# Redesigning a minibinder against 2-amino-4-hydroxy-6-hydroxymethyldihydropteridine pyrophosphokinase

Target, from Bacteroidota: MADKISHTVFLSLGSNLGDRIGAIGRAYEEIEKRIGKIISRSAFYLSEPEGFESENSFVNSVCKVVTDLLPYKLLEETRQIEKELGRCGKSIDGRYADRIIDIDMLMYDSRIIEDQLLTVPHPRFHLRGFVLVPFAEISPDTVHPVQGKTILVLRNELREPTGVHPIR

Starting minibinder: MLTEEEKQFLLALFIVAEEYGIDLKELDEFVKKYTKDGKLGKTKEEREKFMKDAKEFIEKRLKELKEKNQ

Structure prediction before any mutation:
């Protein structure tokens, strides 16, 4: 019989449509209802559009969550939150609402998972300022299990101005 | 076209497997046998065969685990 064991998870939240801060705030409420206790969360950060793939600025935030959910159930819960919050802002065509909130699993304990559904640590987050800046705010000493470096070291290896700025 | 439905079905399989202790590497390898160009079948018949075979895969492992726990 498996005991309930607490796991430490880092989630990245992003929004580039509508009331971006409000969407992340509602996502945090749903995370506490469905996933687990948020024990720290970063400020909200504004990031510049990244290349040609985004025309709108993102607001990003990272949180540390303690959960008893196993990785695939946790993945399902994040997808459900995205779906429900996207539908709350739904336009007639529906495509608008599907982009209100993104929730990514950055790390799940020190596990390394690679299969057709889930890659943990999240791919390439160690190269992205809009993840590393808020992550380093709340947990600079966390070690990335694949890179072998702390989040703070990874953040400091970013080149140039990051283009990532706190919002109040 | 039906990638989101395939993802939802796969996620359900992995949740069940994880919950009951079925070997996730074996499940991933099983799913790979049906994957072509990143898809789980191009025709309705191929997708239906995958779903049937996946159900049988899960049921067999659950039965084996149940017998070992007796």
């Amino acid at each position: 019989m498996a005991d309930k064991i607490s796991h430490t998870v880092f989630l990245s939240l992003g929004s580039n449509l509508g009331d971006r801060i409000g969407a992340i705030g509602r996502a945090y409420e749903e995370i506490e209802k469905r996933i687990g206790k948020i024990i720290s969360r970063s400020a909200f950060y504004l990031s510049e559009p990244e290349g040609f793939e985004s025309e709108n600025s993102f607001v990003n935030s990272v949180c540390k969550v303690v959960t008893d959910l196993l990785p695939y159930k946790l993945l399902e819960e994040t997808r459900q939150i995205e779906k429900e919050l996207g539908r709350c802002g739904k336009s007639i065509d529906g495509r608008y609402a599907d982009r209100i909130i993104d929730i990514d699993m950055l790390m799940y304990d020190s596990r390394i998972i690679e299969d057709q559904l889930l890659t943990v640590p999240h791919p390439r987050f160690h190269l992205r300022g809009f993840v590393l800046v808020p992550f380093a705010e709340i947990s600079p000493d966390t070690v990335h299990p694949v890179q072998g470096k702390t989040i703070l070291v990874l953040r400091n290896e970013l080149r140039e101005p990051t283009g990532v700025h706190p919002i109040r | 076209m039906l990638t989101e439905e395939e993802k939802q079905f796969l996620l359900a399989l992995f949740i069940v497997a994880e919950e009951y202790g079925i070997d996730l590497k074996e499940l991933d390898e099983f799913v790979k046998k049906y994957t072509k160009d990143g898809k789980l079948g191009k025709t309705k018949e191929e997708r239906e065969k995958f779903m049937k075979d996946a159900k049988e895969f899960i049921e067999k492992r659950l039965k084996e685990l149940k017998e070992k726990n007796q």

Every structure described here, and every rise, fall or tie in rank, is a computer estimate and not a laboratory measurement.

## L10→M, L11→G and F14→L

The starting design is the first parent. This variant changes three residues on one stretch of the binder's helix 1. L10 packs against the target's L117, L11 against the target's Y72, E76 and L117, and F14 against the target's Y72, D115 and L117. The replacements keep a hydrophobic side chain at 10 and 14 but leave none at 11.

The variant ranks far lower, and the parent stays. The model finds no placement it trusts, so there are no new contacts to read. Glycine removes all the hydrophobic bulk at 11, which may contribute, but three edits made together cannot be told apart.

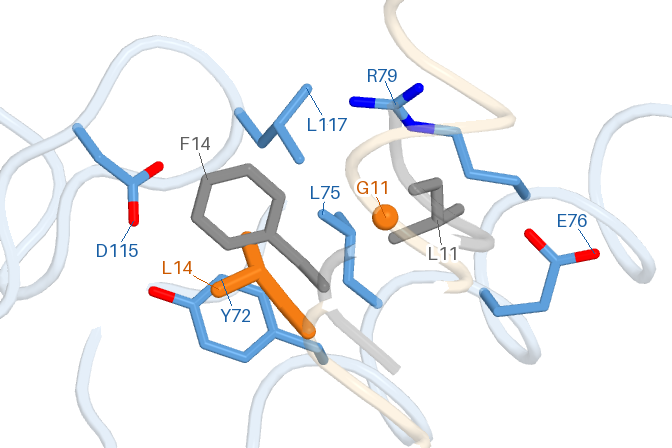
The binder's F14→L and L11→G, with the old side chains in gray, the new in orange, and the target's Y72, L75, E76, R79, D115 and L117 in blue. Here and below, any dashes link polar atoms that lie close in one sampled model; the text counts only contacts that most of the models share.

## I15→V

I15, also on helix 1, packs against the target's Y72, K73 and E76. Valine is hydrophobic too, and one carbon smaller.

This variant ranks higher and becomes the parent, so V15 is carried forward. V15 touches the same three target residues. Nearby, the side chain of the binder's E18 adds a hydrogen bond to the backbone of the target's K73. The slightly smaller side chain probably fits here at least as well, though the contacts at 15 itself show no difference.

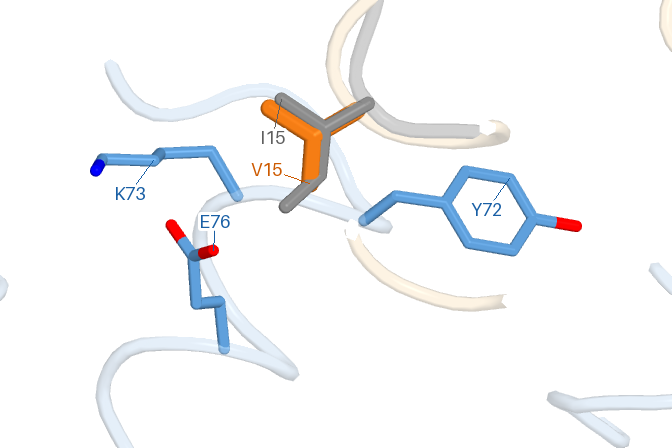
The binder's I15→V beside the target's Y72, K73 and E76.

## E18→T, L24→I and D28→A

E18 on helix 1 packs on the target's L70 and Y72, and its side chain hydrogen-bonds to the backbone of Y72 and K73. On helix 2, L24 packs on the target's Y72. D28 lies against the target's D115, a residue of like charge, while its side chain hydrogen-bonds to the backbone of the target's Q116.

The variant ranks far lower, and the parent is kept. T18 only grazes L70 and Y72, while I24 still packs on Y72. A28 has a backbone hydrogen bond to Q116, but alanine has no polar side chain with which to replace the aspartate's bond. That loss, together with the weaker contact at 18, may explain the drop, but the shares cannot be separated.

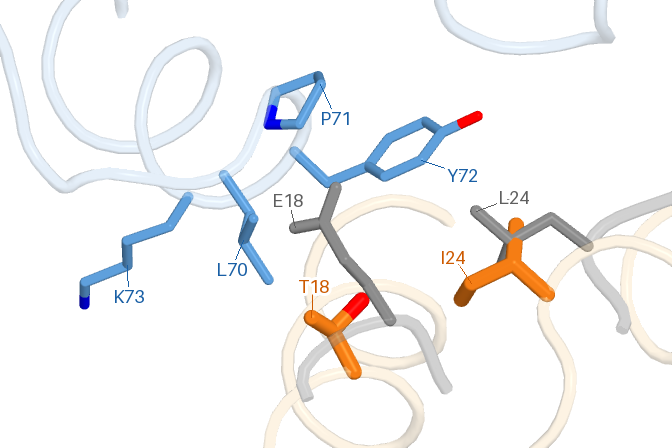
The binder's E18→T and L24→I near the target's L70, P71, Y72 and K73.

## L10→V, L11→A and E18→R

In the parent, L10 packs on the target's L117, and L11 reaches the target's Y72, L75, E76 and L117. E18 packs on L70 and Y72 and bonds to the backbone of Y72 and K73. The replacements trim both leucines and swap a negative charge for a positive one.

The variant ranks far lower, so none of these edits is kept. Again the model offers no reliable placement, and the new side chains cannot be assigned contacts. Reduced hydrophobic bulk at 10 and 11 is a possible cause, as is the reversed charge at 18; the bundle does not say which matters.

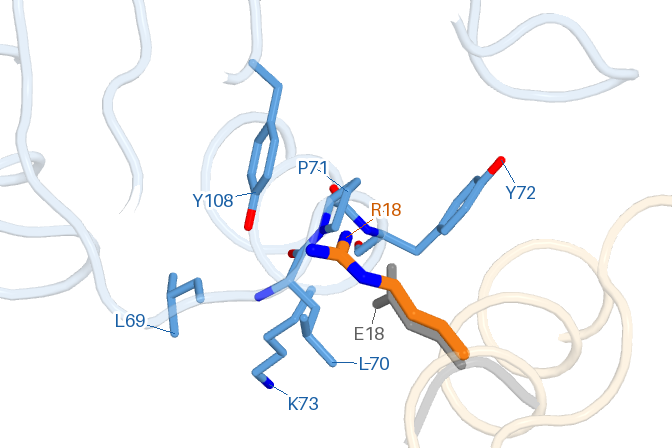
The binder's E18→R, laid onto the earlier design's pose, with the target's L69, L70, P71, Y72, K73 and Y108.

## F14→Y, E18→D and L24→M

F14 packs on the target's Y72 and L117. E18 has the packing and backbone hydrogen bonds already described, and L24 packs on Y72. Tyrosine keeps the aromatic ring and adds a hydroxyl, aspartate keeps the charge on a shorter side chain, and methionine stays hydrophobic.

This variant ranks higher, and all three replacements pass into the new parent. Y14 and M24 keep the contacts of the residues they replace. D18 still packs on L70 and Y72 but no longer shows the hydrogen bonds, and the binder's V31 loses its packing on the target's Q116. The listed contacts are thus fewer, and they do not explain the gain.

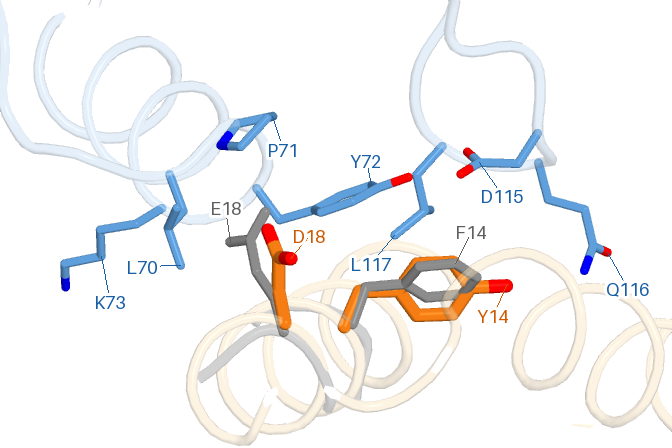
The binder's E18→D and F14→Y with the target's L70, P71, Y72, K73, D115, Q116 and L117.

## Y14→M

This variant tests the new tyrosine alone. Y14 packs on the target's Y72 and L117. Methionine is also sizeable and hydrophobic, but it has neither ring nor hydroxyl.

It ranks far lower, and Y14 stays in the parent. M14 still packs on Y72 and L117. The losses appear on helix 2, where D28 and T35 no longer hydrogen-bond to the side chain of the target's Q116 and K32 no longer packs on it. Since this is a single edit, the drop belongs to position 14, and the missing aromatic ring is a likely reason.

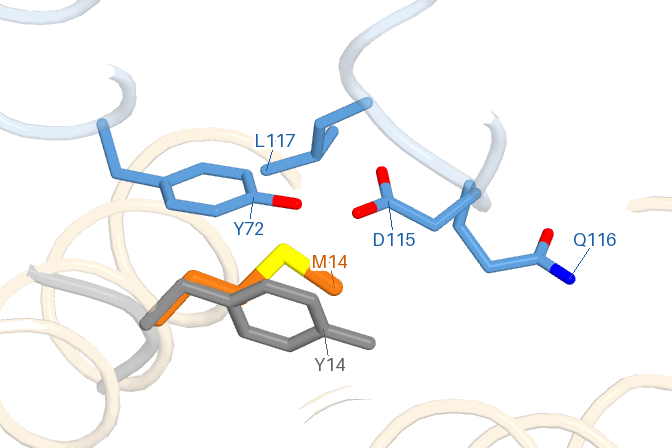
The binder's Y14→M with the target's Y72, D115, Q116 and L117.

## K7→Y

K7, near the start of helix 1, only brushes the target's R79 and L117. Tyrosine offers a large aromatic surface and a polar hydroxyl.

The variant ranks level with the parent, which is retained with K7. Y7 does pack on R79 and L117, and its side chain hydrogen-bonds to the backbone of L117. These extra contacts bring no predicted advantage, a reminder that a longer contact list is not in itself a better design.

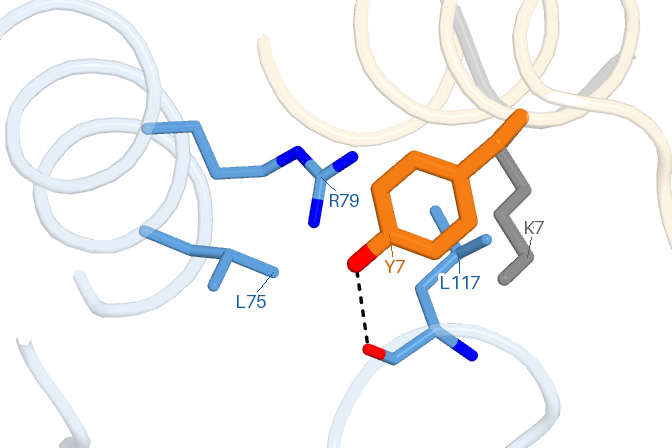
The binder's K7→Y beside the target's L75, R79 and L117.

## V15→K and V31→L

V15 packs on the target's Y72, K73 and E76. V31, on helix 2, lightly touches the target's Q116. One replacement introduces a positive charge, and the other a larger hydrophobic side chain.

The variant ranks far lower, and both valines remain. K15 touches the same three residues, forming a salt bridge with E76 but also sitting near the like-charged K73. L31 still only skims Q116. Elsewhere, the binder's Y14 gains packing on D115 and T35 on Q116. Repulsion from K73 may offset the salt bridge, although the edit at 31 prevents a firm assignment.

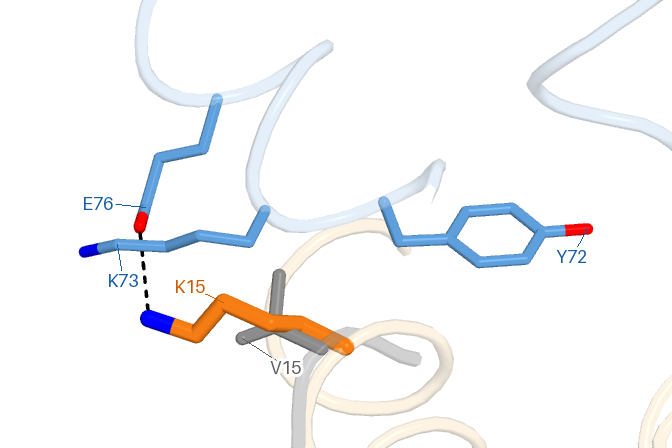
The binder's V15→K with the target's Y72, K73 and E76.

## L11→K, V15→K and T35→A

L11 packs on the target's Y72, L75, E76 and L117, and V15 on Y72, K73 and E76. T35, on helix 2, hydrogen-bonds to the side chain of the target's Q116. The replacements put two positive charges on helix 1 and remove a polar group from helix 2.

The variant ranks far lower, and the parent is unchanged. The binder now sits in a different pose, where K11 and K15 both pack on the target's I112 and form salt bridges with E114, while A35 barely reaches V143. Two lysines in place of hydrophobic residues plausibly disfavor the original site, but the contribution of each edit is unknown.

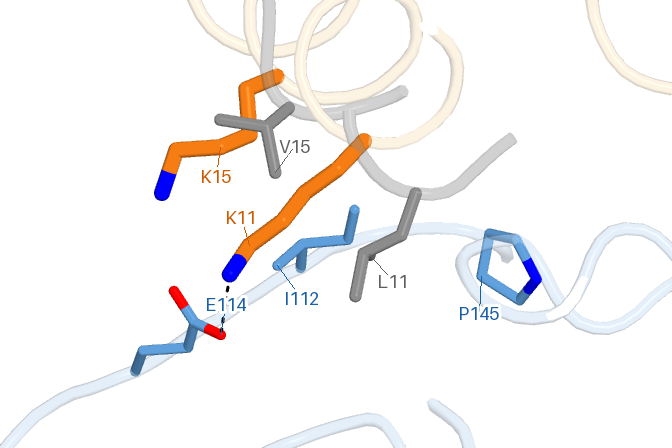
The binder's L11→K and V15→K near the target's I112, E114 and P145, with the old binder laid onto the new pose.

## L10→M, Y14→N and D18→M

L10 packs on the target's L117, Y14 on Y72 and L117, and D18 on L70 and Y72. Here methionine replaces leucine at 10, a small polar amide replaces the aromatic ring at 14, and a hydrophobic side chain replaces the charge at 18.

The variant ranks far lower, and the parent stands. M10 and N14 keep their predecessors' contacts, and M18 adds the target's P71. The binder's G38 also gains a backbone hydrogen bond to Q116, but L11 loses L117 and D28 moves away from D115. Losing the ring at 14 is a reasonable suspect, given the result for methionine there, but it is not isolated here.

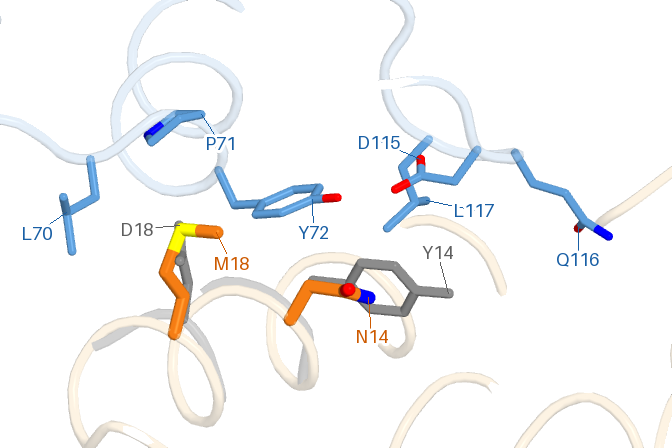
The binder's D18→M and Y14→N with the target's L70, P71, Y72, D115, Q116 and L117.

## V31→T and K32→H

These neighbors on helix 2 both face the target's Q116. V31 barely meets it, while K32 packs on it. Threonine is close to valine in size but carries a hydroxyl, and histidine replaces a long, charged chain with a ring.

This variant ranks higher, and T31 and H32 enter the parent. T31 hydrogen-bonds to the side chain of Q116, and H32 packs on the same residue. A polar partner for a polar glutamine is a sensible explanation, though the two edits share the credit.

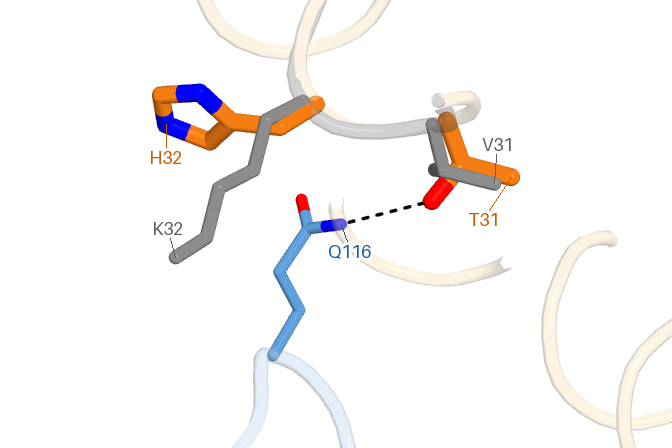
The binder's K32→H and V31→T facing the target's Q116.

## V15→F

V15 packs on the target's Y72, K73 and E76. Phenylalanine is still hydrophobic, but much larger.

The variant ranks far lower, and V15 is kept. F15 packs only on K73. On helix 2, D28 loses both its backbone hydrogen bond to Q116 and its packing there. This single edit suggests that the site has little room for a bulky ring.

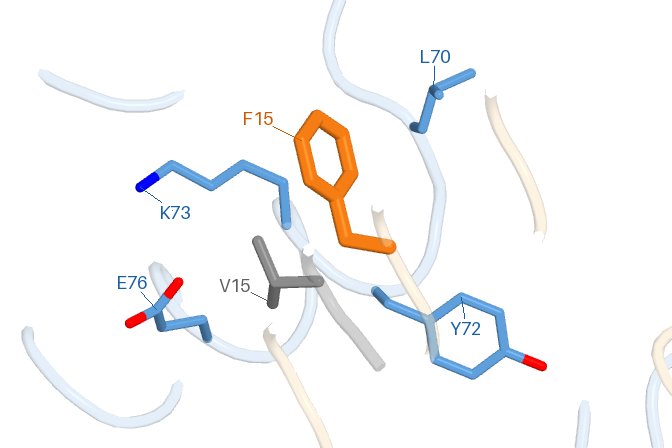
The binder's V15→F with the target's L70, Y72, K73 and E76.

## L11→K and D18→E

L11 packs on the target's Y72, L75, E76 and L117, and D18 on L70 and Y72. Lysine brings charge to a largely hydrophobic contact, while glutamate only lengthens the acid at 18.

The variant ranks far lower, so L11 and D18 remain. No trustworthy placement emerges. Charge at 11 is the likelier problem, since earlier parents carried E18, but this pair does not prove it.

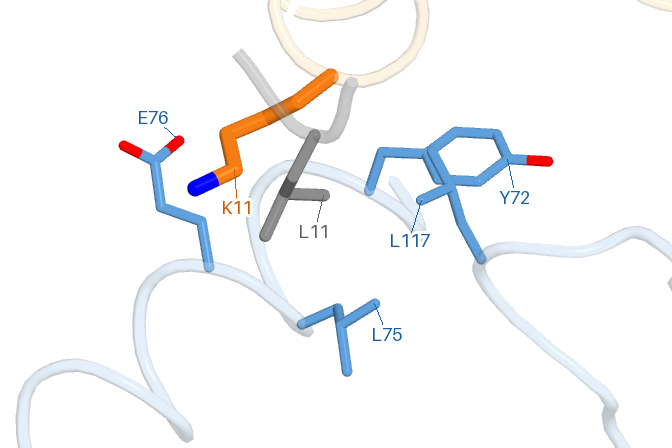
The binder's L11→K with the target's Y72, L75, E76 and L117.

## K7→I, Y14→K and D28→H

K7 just touches the target's L117. Y14 packs on Y72 and L117 and now hydrogen-bonds to the side chain of Q116. D28 packs on D115 and Q116 despite the like charge of D115, and it hydrogen-bonds to Q116 through both its backbone and its side chain.

The variant ranks far lower, and the parent persists. I7 makes only slight contact with R79 and L117. K14 still packs on Y72 and L117 and gains a salt bridge with D115, while the binder's E4 gains one with R79. H28, however, holds no steady contact with the target, and T35 loses its bond to Q116. The new salt bridges evidently do not compensate for what is lost, whether at 14, at 28 or at both.

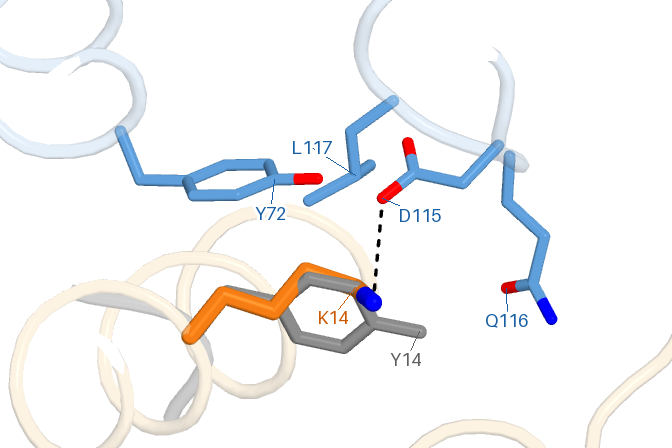
The binder's Y14→K with the target's Y72, D115, Q116 and L117.

## L2→I, D18→A and T31→D

L2, in the loop before helix 1, scarcely touches the target's Q116. D18 packs on L70 and Y72, and T31 hydrogen-bonds to Q116.

The variant ranks far lower, and all three parent residues are retained. With no confident placement, the contacts cannot explain the result or single out an edit.

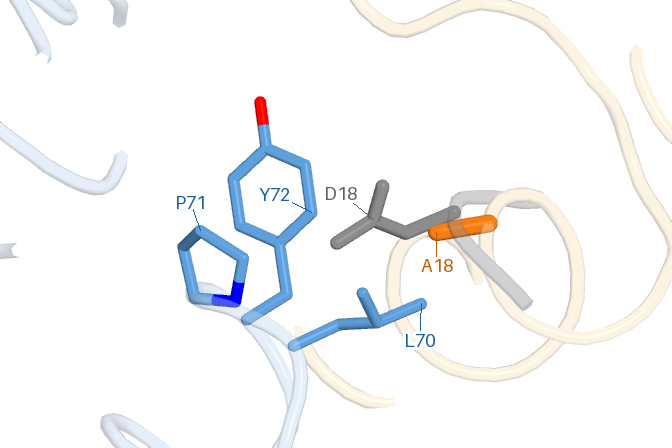
The binder's D18→A near the target's L70, P71 and Y72.

## K7→F and V15→W

K7 touches the target's L117 only lightly, and V15 packs on Y72, K73 and E76. Both replacements are large and aromatic.

The variant ranks far lower, leaving the parent in place. F7 gains packing on L75, R79 and L117, E4 forms a salt bridge with R79, and Y14 packs on D115. W15, however, keeps only K73, D18 loses L70, and D28 loses its backbone bond to Q116. Excess size at 15 is the probable cause, in keeping with the phenylalanine result.

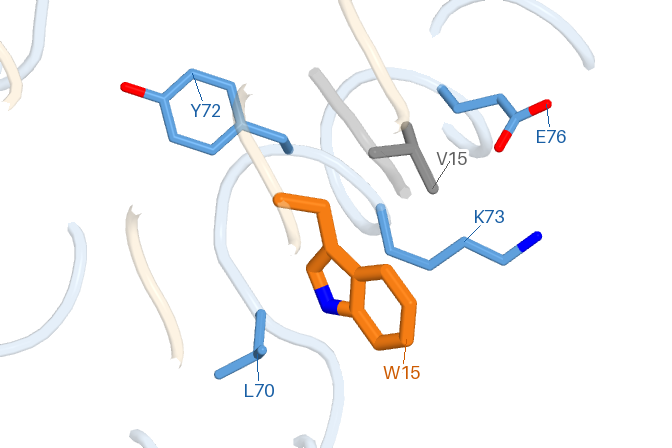
The binder's V15→W with the target's L70, Y72, K73 and E76.

## L11→Y

L11 packs on the target's Y72, L75, E76 and L117. Tyrosine is larger, aromatic and partly polar.

The variant ranks far lower, and L11 stays. Y11 packs on L75, R79 and L117 but loses Y72 and E76, and D28 no longer packs on Q116. The extra size probably fits poorly where leucine sits.

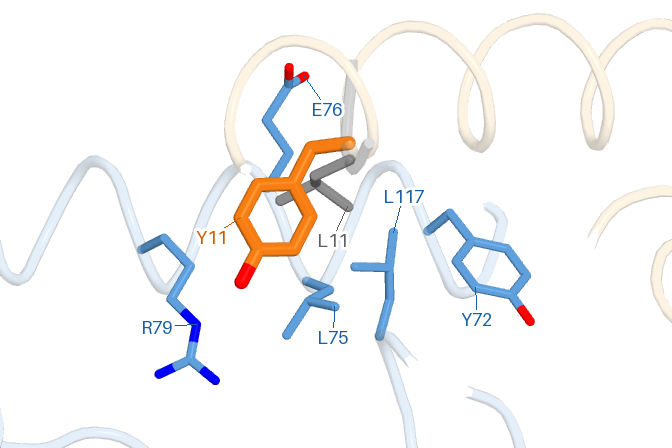
The binder's L11→Y with the target's Y72, L75, E76, R79 and L117.

## D18→S

D18 packs on the target's L70 and Y72. Serine is smaller and polar but uncharged.

The variant ranks level with the parent, which keeps D18. S18 retains Y72 and gives up L70. A negative charge at 18 therefore does not seem essential.

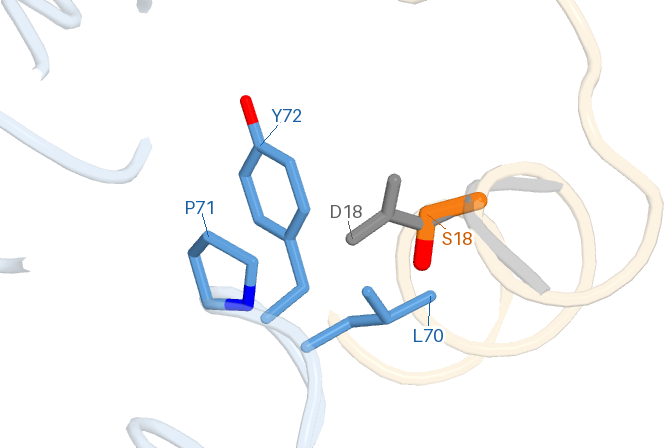
The binder's D18→S near the target's L70, P71 and Y72.

## The best design

The last parent is the best design overall, and it ranks far higher than the starting one. It carries F14→Y, I15→V, E18→D, L24→M, V31→T and K32→H.

Final minibinder: MLTEEEKQFLLALYVVADEYGIDMKELDEFTHKYTKDGKLGKTKEEREKFMKDAKEFIEKRLKELKEKNQ

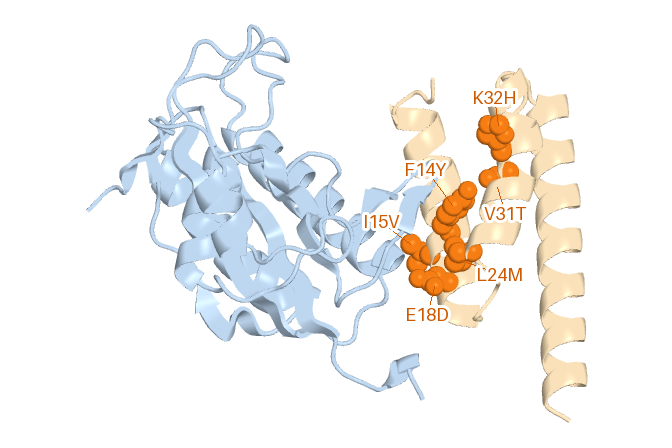
The whole final complex, with the target in pale blue, the binder in pale orange, and the side chains that differ from the start as orange spheres.

## What this target wants from a binder

The predictions favor a hydrophobic face on helix 1 set against the target's Y72, L75, E76 and L117. Position 11 is best left as leucine: tyrosine fails there on its own, and glycine, alanine and lysine fail in combinations. Leucine at 10 packs on L117, but its replacements were never tested alone.

Position 14 favors an aromatic residue. Tyrosine replaced phenylalanine within a successful group, while methionine alone ranks far lower, even though it touches the same target residues. Position 15 favors a compact, branched hydrophobic side chain, with valine ahead of isoleucine. Phenylalanine is too much there, and tryptophan and lysine also appear only in designs that rank far lower.

Position 18 is more forgiving, since aspartate and serine rank level. On helix 2, the target's Q116 calls for polar partners. T31 and T35 hydrogen-bond to it, H32 packs on it, and D28 bonds to it while tolerating the nearby D115. Alanine and histidine at 28 both occur in losing groups, so keeping aspartate is prudent but not proven. At 24, methionine entered with a successful group, and its own effect is unknown.

The main things to avoid are bulk at 11 and 15 and the loss of the ring at 14. Lysine on this face is also a poor bet, even when it finds a salt bridge. Added contacts at the edge, as at position 7, deserve caution too: they can look attractive and leave the predicted rank unchanged.